Interviewer: What is the target, and where does the binder sit?

Designer: It is a CBS domain-containing protein from Bacillota, possibly just one domain of it. A 92-residue minibinder lies against a mostly helical surface. All structures and binding effects here are computational predictions, with no experimental measurements behind them.

Interviewer: The target sequence is MNVAFFLTPKSEVITLEKKFTVGQALEVMKQHKYTSLPVLDEKGRYVDTLSEGDILWHLKDHCNYSIEIIEQQSLRKIKRHYNINAISIGSSIDSIIDMASTQAYVPVVDDQNIFIGIIKRSDIIHYCMTRINNKEATMIS

The starting binder is SRLEAELDSLSPEERREVIDILFRLVPSPEDLFEALRQLVRGRARGRGPEFRAAAAEAARSEEPYEAYLAFFERFGLDDLAAAFEREYARRQ

The two are predicted to dock like this:
Amino acid sequence: MNVAFFLTPKSEVITLEKKFTVGQALEVMKQHKYTSLPVLDEKGRYVDTLSEGDILWHLKDHCNYSIEIIEQQSLRKIKRHYNINAISIGSSIDSIIDMASTQAYVPVVDDQNIFIGIIKRSDIIHYCMTRINNKEATMIS
Amino acid sequence: SRLEAELDSLSPEERREVIDILFRLVPSPEDLFEALRQLVRGRARGRGPEFRAAAAEAARSEEPYEAYLAFFERFGLDDLAAAFEREYARRQ
Repeated sequence: MNVAFFLTPKSEVITLEKKFTVGQALEVMKQHKYTSLPVLDEKGRYVDTLSEGDILWHLKDHCNYSIEIIEQQSLRKIKRHYNINAISIGSSIDSIIDMASTQAYVPVVDDQNIFIGIIKRSDIIHYCMTRINNKEATMIS
Repeated sequence: SRLEAELDSLSPEERREVIDILFRLVPSPEDLFEALRQLVRGRARGRGPEFRAAAAEAARSEEPYEAYLAFFERFGLDDLAAAFEREYARRQ
């Protein structure tokens, strides 16, 4: 198995910028119907992943502020409740499988931590199901 | 594609490894049983209606682990059964 086979490249992935406001992040999530997205810095390096749940808990913890004030805050102010780790493009397939067993998607970076895309657990699962079912049909017939 | 060519000739050992990877990756017990259900269904070619009926009954069971163990005792599928039982035990 080759890591690049499962890669959804950066050009096909919706991302957030570290300097976005909460309002901008919510708009991107709403428009594209995503519940979590990669956050990149100004040089395109992977920072972390922001989820709707992270924003929800931030709103709850700061309910003494108006929504308008919270929406103007930087994403840097939002506590992350889940750790979504990136992996190097040069990593072994076994390392990717291990990480995909605990993360729904795996951000992929180069040796300078530049974001190059993601690997989705669902794509690996779909590939496995397709190979197993096709092989079984061939053997039986 | 290049990857398809590499995987078209899976040996029995390689196939068992791919099944193990699949079962490890599915996130919930419900997904594990759904993956199992699909793989059992894929084994139905060349088998009679009794196999398909028993597979459907196991899939609907309120006690799916015990139902699939009984199904495997009756119909074999040793490679699939071993991989499933190994992963189910690991999650306990």

Mutations are always in the binder. What does Leu39Phe do?

Designer: Leu39, in helix 2, rests on the target's Met129 and Ile132. Predicted affinity falls, and no reliable pose emerges. The rigid ring may fit poorly there.

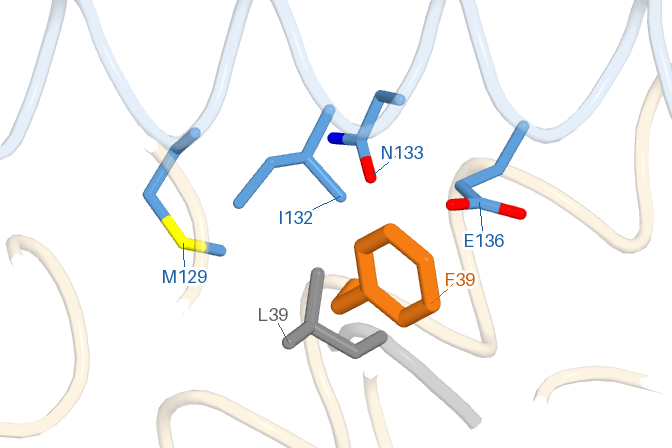
Leu39Phe near target Met129 and Ile132, with the old side chain gray, the new one orange and target residues blue. In every panel, a dashed line is a polar contact in that particular model; the text goes by what most predictions agree on, which may be fewer bonds.

Interviewer: And Leu39Arg?

Designer: It replaces the same nonpolar contact, and the calculation disfavors it. The pose is uncertain, but a charge probably suits those greasy neighbors badly.

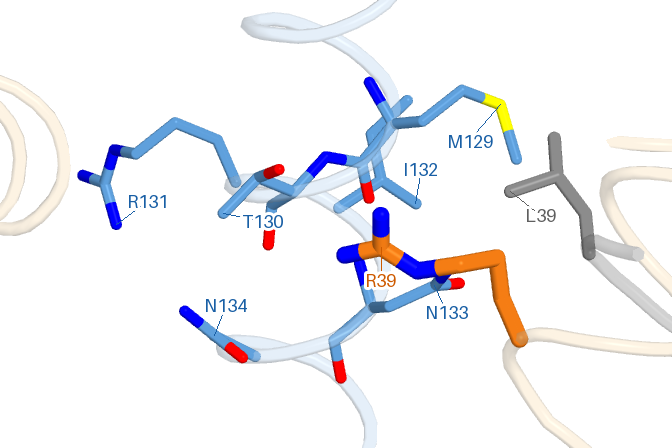
Leu39Arg, overlaid on the earlier pose, near target Met129 and Ile132.

Interviewer: What about Arg45Lys?

Designer: Arg45, in helix 2, only grazes target Ala137. Predicted affinity is essentially unchanged, so arginine stays. Lysine makes no lasting contact, suggesting a peripheral position.

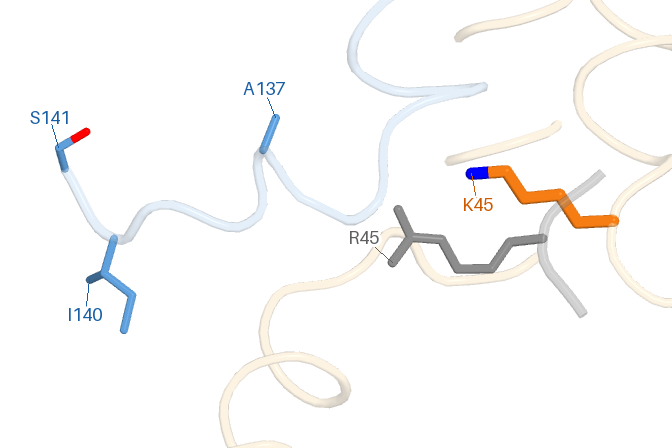
Arg45Lys near target Ala137, Ile140 and Ser141.

Interviewer: Gly42Phe?

Designer: Gly42, also in helix 2, brushes target Asn133. The modelled interaction gets weaker, with no dependable pose. There may be too little room for a ring.

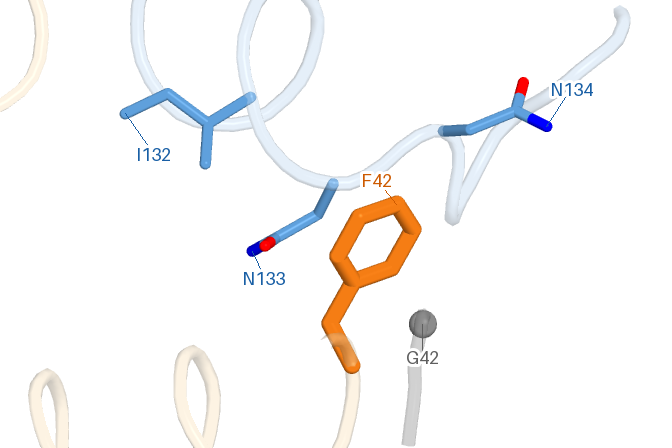
Gly42Phe near target Ile132, Asn133 and Asn134.

Interviewer: How does Leu3Phe/Val26Leu fare?

Designer: Both sit in loops, Leu3 against target Phe5 and Tyr127, and Val26 just reaching Ile125. Predicted affinity rises, making this the working design. Phe3 keeps those partners and adds His126, while Leu26 still only skims Ile125. Aromatic packing may help, but the two effects can't be separated.

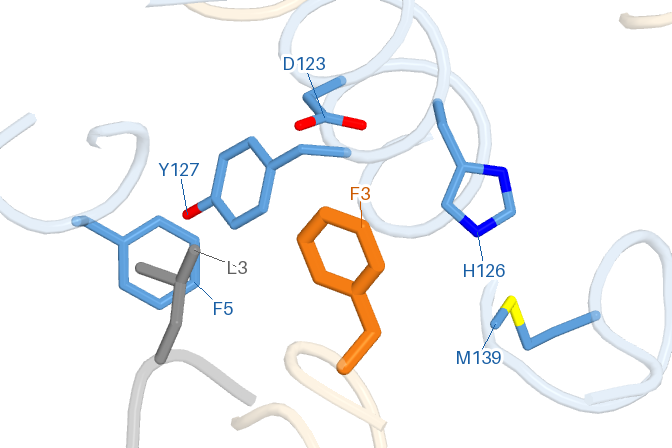
Leu3Phe near target Phe5, His126 and Tyr127, with the old binder overlaid on the new pose.

Interviewer: What happens with Ala35Val?

Designer: Ala35, in helix 2, lightly touches target Met129. The mutant is disfavored by the calculation, although valine packs against Met129 and binder Glu6 gains a backbone hydrogen bond to target Arg131. The contacts don't explain the loss.

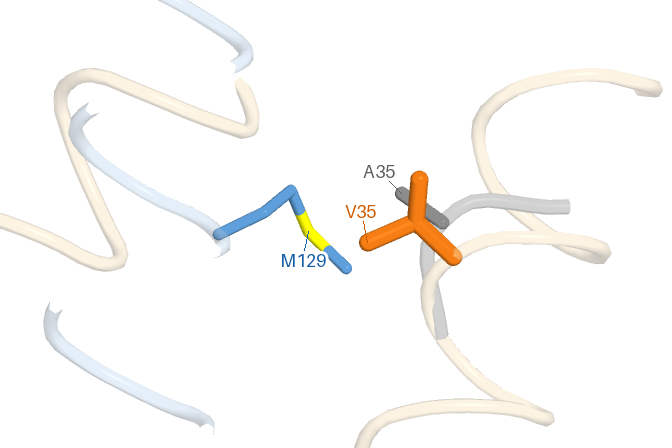
Ala35Val beside target Met129.

Interviewer: And Ile21Trp?

Designer: Ile21, in helix 1, lies on target Met1, Ile97 and Cys128. The modelled interaction gets stronger, and the mutation joins the working design. Tryptophan keeps all three and reaches Ile93, so its broad ring probably covers this hydrophobic patch more fully.

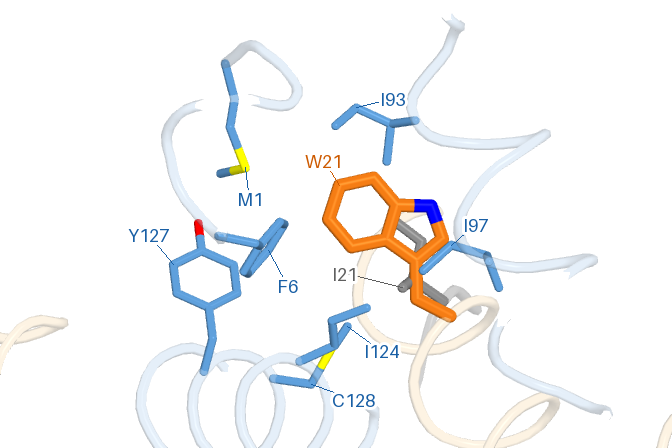
Ile21Trp among target Met1, Ile93, Ile97 and Cys128.

Interviewer: What of Val18Tyr/Leu39Lys?

Designer: Val18, in helix 1, contacts target Cys128 and Ile132, and Leu39 shares Ile132. Predicted affinity falls sharply, leaving no trustworthy pose. Either tyrosine's bulk or lysine's charge could be responsible.

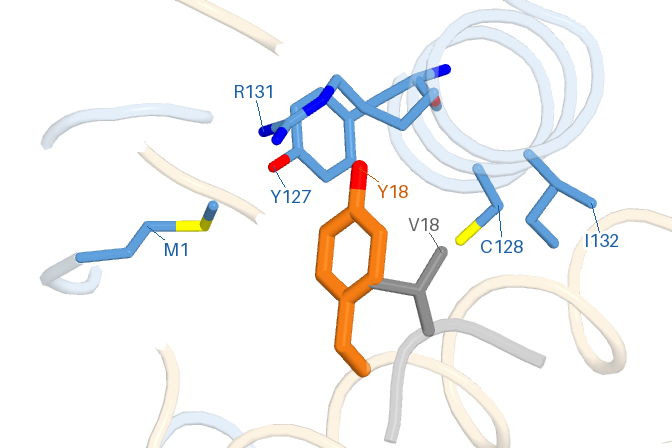
Val18Tyr, overlaid on the earlier pose, near target Cys128 and Ile132.

Interviewer: Ser1Tyr/Leu7Trp?

Designer: In the N-terminal loop, Ser1 hydrogen-bonds to target His126 and Leu7 leans on Asn134. The calculation strongly disfavors the pair and cannot place the binder reliably. Crowding or a lost hydrogen bond might explain it.

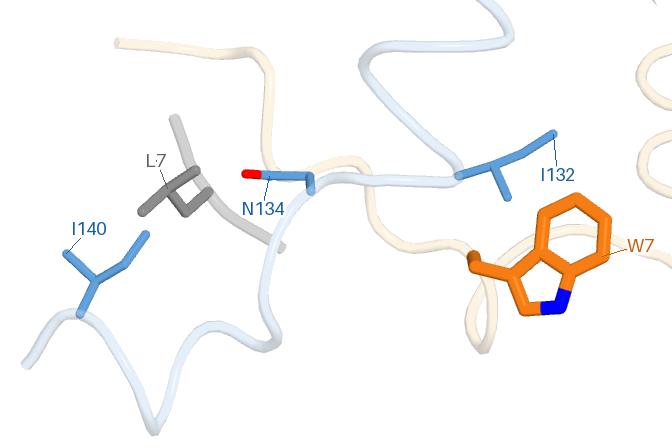
Leu7Trp, overlaid on the earlier pose, near target Ile132, Asn134 and Ile140.

Interviewer: How about Leu22Val/Arg45Lys?

Designer: Leu22, in helix 1, nestles against target Ile125, Cys128 and Met129, while Arg45 has no stable partner. The modelled interaction gets much weaker, and the pose is uncertain. Arg45Lys alone was neutral earlier, so suspicion falls on valine, which may be too short to fill leucine's space.

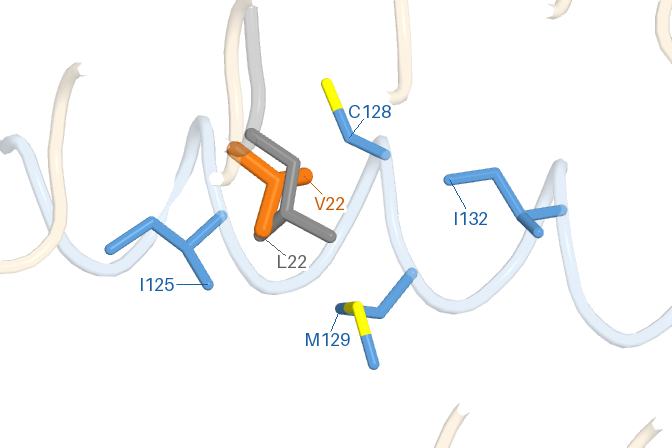
Leu22Val among target Ile125, Cys128, Met129 and Ile132.

Interviewer: And Gln38Pro/Arg45Leu?

Designer: Gln38, in helix 2, rests on target Met129, and Arg45 again has no regular contact. Predicted affinity falls a long way. Pro38 leaves Met129 and merely grazes Asn133 and Glu136, Leu45 finds no steady partner, and binder Trp21 picks up target Phe6. Proline may distort the helix, though it isn't tested alone.

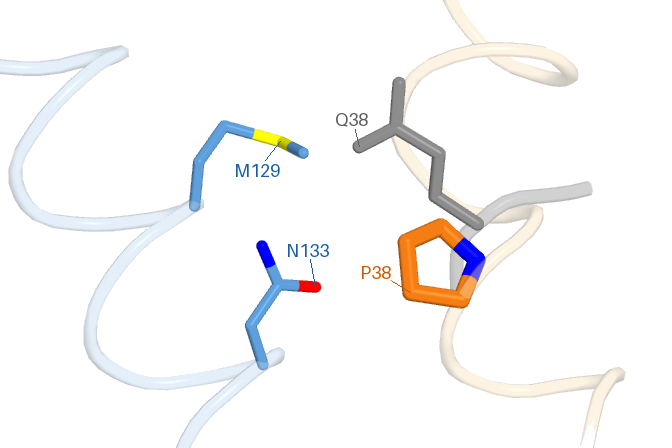
Gln38Pro near target Met129 and Asn133.

Interviewer: What does Arg24Val/Leu25Arg do?

Designer: Both are in helix 1. Arg24 forms salt bridges with target Asp94 and Asp98 and touches Ile97. Leu25 sits among Ile97, Ala100, Ser101, Arg121, Ile124 and Ile125. The mutant is heavily disfavored by the calculation, with no credible pose. It removes the charge facing the aspartates and puts one in a largely nonpolar pocket, and either could be costly.

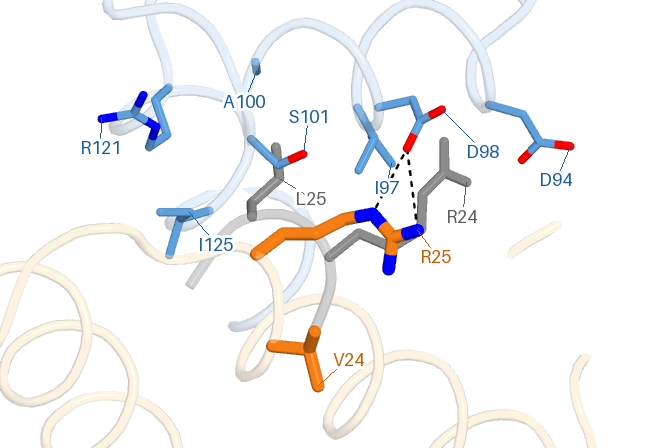
Arg24Val/Leu25Arg near target Asp94, Ile97, Asp98, Arg121 and Ile125.

Interviewer: Phe3Tyr/Leu39Tyr?

Designer: Phe3 now contacts target Phe5, Phe6, Asp123, His126 and Tyr127, and Leu39 lies on Ile132. The modelled interaction gets weaker. Tyr3 loses Phe6 and Asp123, while Tyr39 trades Ile132 for Met129, Thr130 and Asn133. Other contacts appear, but binder Leu22, Leu25 and Gln38 each lose a partner, suggesting that one or both tyrosines shift the packing.

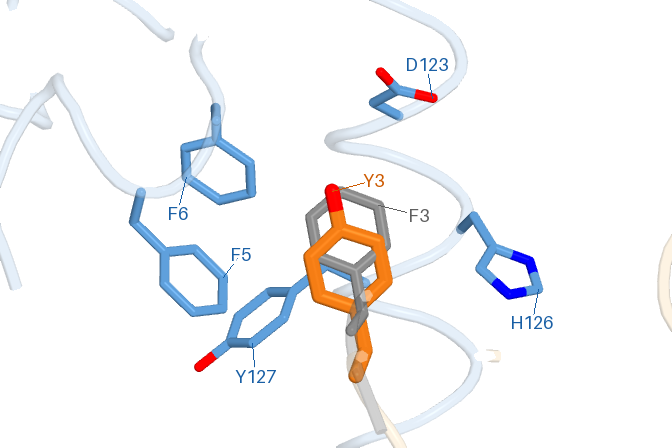
Phe3Tyr near target Phe5, Phe6, Asp123, His126 and Tyr127.

Interviewer: What about Arg24Ile/Ala35Glu?

Designer: Arg24 pairs with the two target aspartates, and Ala35 brushes Met129. Predicted affinity falls steeply. Ile24 keeps Ile97 but loses both salt bridges, and Glu35 presses on Met129. Binder Trp21 gains contacts, while Leu22 loses target Ile125 and Gln38 loses Met129. The missing bridges are a plausible cause, though glutamate beside methionine may also hurt.

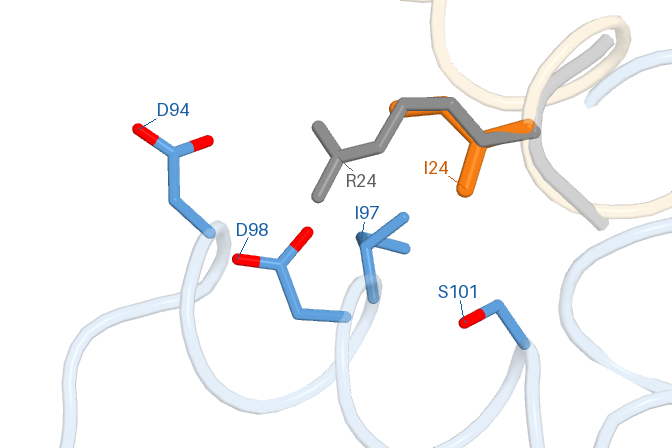
Arg24Ile near target Asp94, Ile97 and Asp98.

Interviewer: And Trp21Leu?

Designer: Trp21 spans target Met1, Ile93, Ile97 and Cys128. The modelled interaction gets far weaker, without a convincing pose. Leucine presumably covers less of the patch, but isoleucine held a pose here, so shape may matter as well as size.

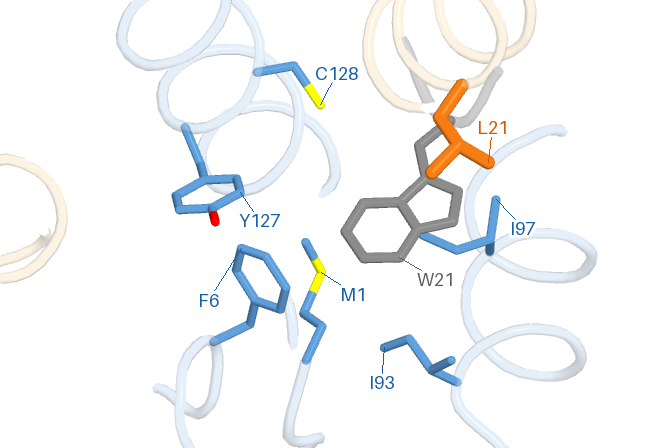
Trp21Leu among target Met1, Ile93, Ile97 and Cys128.

Interviewer: Leu39Gln?

Designer: Leu39 packs against target Ile132. The calculation strongly disfavors the mutant, and its placement is unreliable. Glutamine is close to leucine in size, so its polarity is the likely problem.

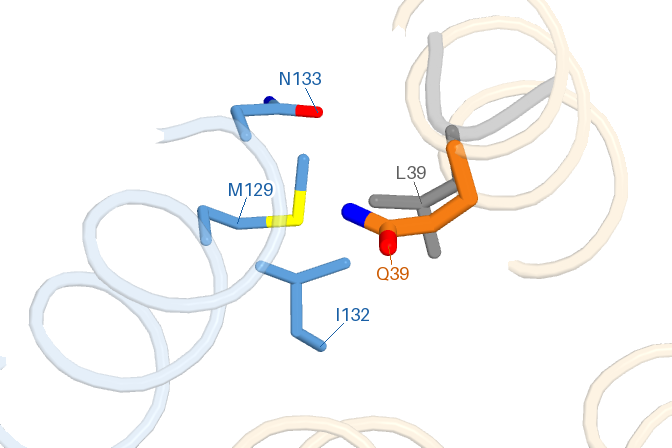
Leu39Gln, overlaid on the earlier pose, near target Met129, Ile132 and Asn133.

Interviewer: How does Phe3Leu/Trp21Ile fare?

Designer: It restores two starting residues, replacing the rings that reach target Phe5 and Tyr127, and Ile93 and Ile97. Predicted affinity falls markedly. Leu3 has no persistent contact, and Ile21 keeps only Ile97 and Cys128. Lost hydrophobic coverage is the likely reason.

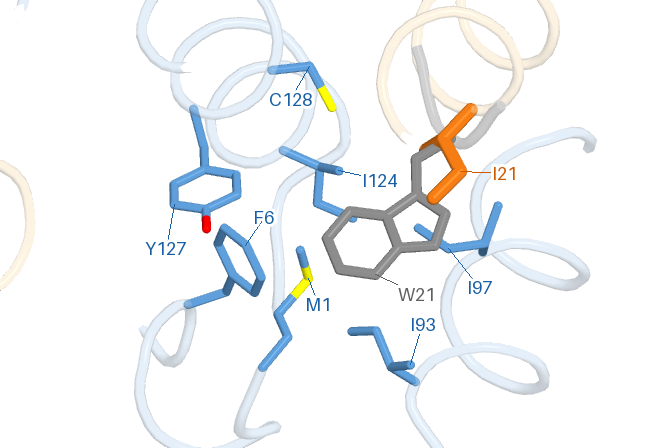
Trp21Ile among target Met1, Ile93, Ile97 and Cys128.

Interviewer: What happens with Arg43Ala?

Designer: Arg43, in helix 2, has no consistent contact with the target. The mutant is favored by the calculation and becomes the working design. Alanine only grazes target Asn133, so the contacts don't account for the gain.

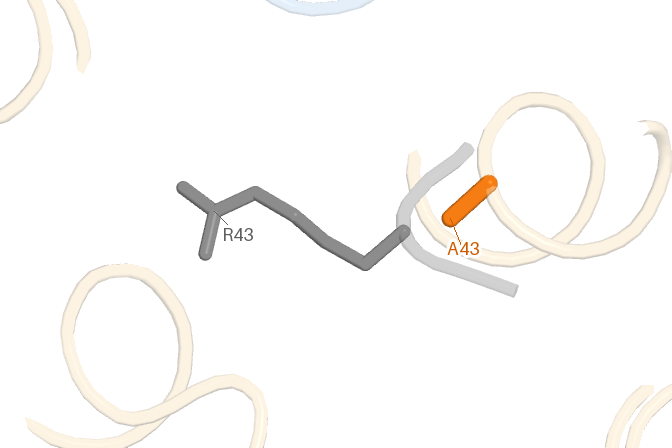
Arg43Ala, with no target residue close enough to be drawn.

Interviewer: And Ile19Tyr?

Designer: Ile19, in helix 1, rests on target Ile132. The modelled interaction gets much weaker. Tyrosine still touches Ile132, so the cause is unclear, though the larger ring may fit awkwardly.

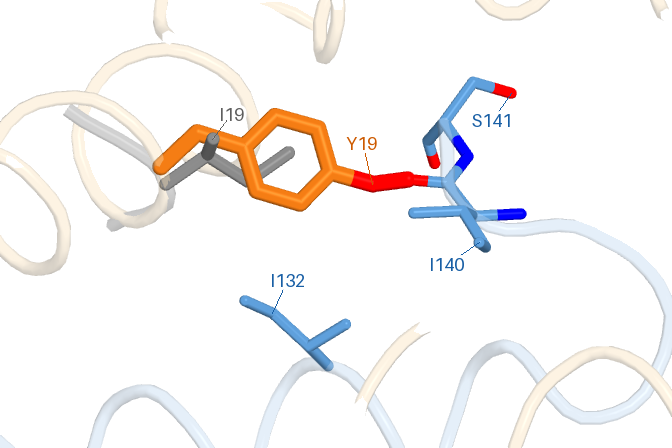
Ile19Tyr near target Ile132, Ile140 and Ser141.

Interviewer: Which design comes out best overall?

Designer: The one carrying Leu3Phe/Ile21Trp/Val26Leu/Arg43Ala. Its predicted affinity is far above the starting binder's, and its interface is modelled with confidence.

Its sequence is SRFEAELDSLSPEERREVIDWLFRLLPSPEDLFEALRQLVRGAARGRGPEFRAAAAEAARSEEPYEAYLAFFERFGLDDLAAAFEREYARRQ

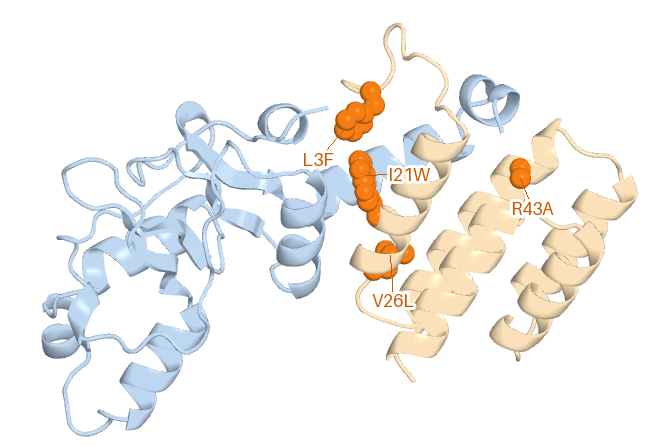
The final complex, with the target pale blue, the binder pale orange and side chains that differ from the start as orange spheres.

Interviewer: So what does this target want from a binder?

Designer: The predictions favor a closely fitted hydrophobic face, mostly on helix 1. Binder Trp21 covers the target's Ile93 and Ile97 patch, Leu25 fills the pocket by Ile124 and Ile125, and Leu22 meets Cys128 and Met129. Aliphatic Val18, Ile19 and Leu39 surround target Ile132. Phe3 against target Phe5, His126 and Tyr127 also appears useful, as does a positive charge at binder position 24 facing Asp94 and Asp98, though neither is tested alone. Alanine is preferred to arginine at position 43.

The calculations argue against rings at binder positions 19, 39 and 42, polar or charged side chains at 39, valine at 35 and smaller aliphatic residues at 21. Paired mutations also caution against shortening Leu22, putting a charge at 25 or placing proline in helix 2.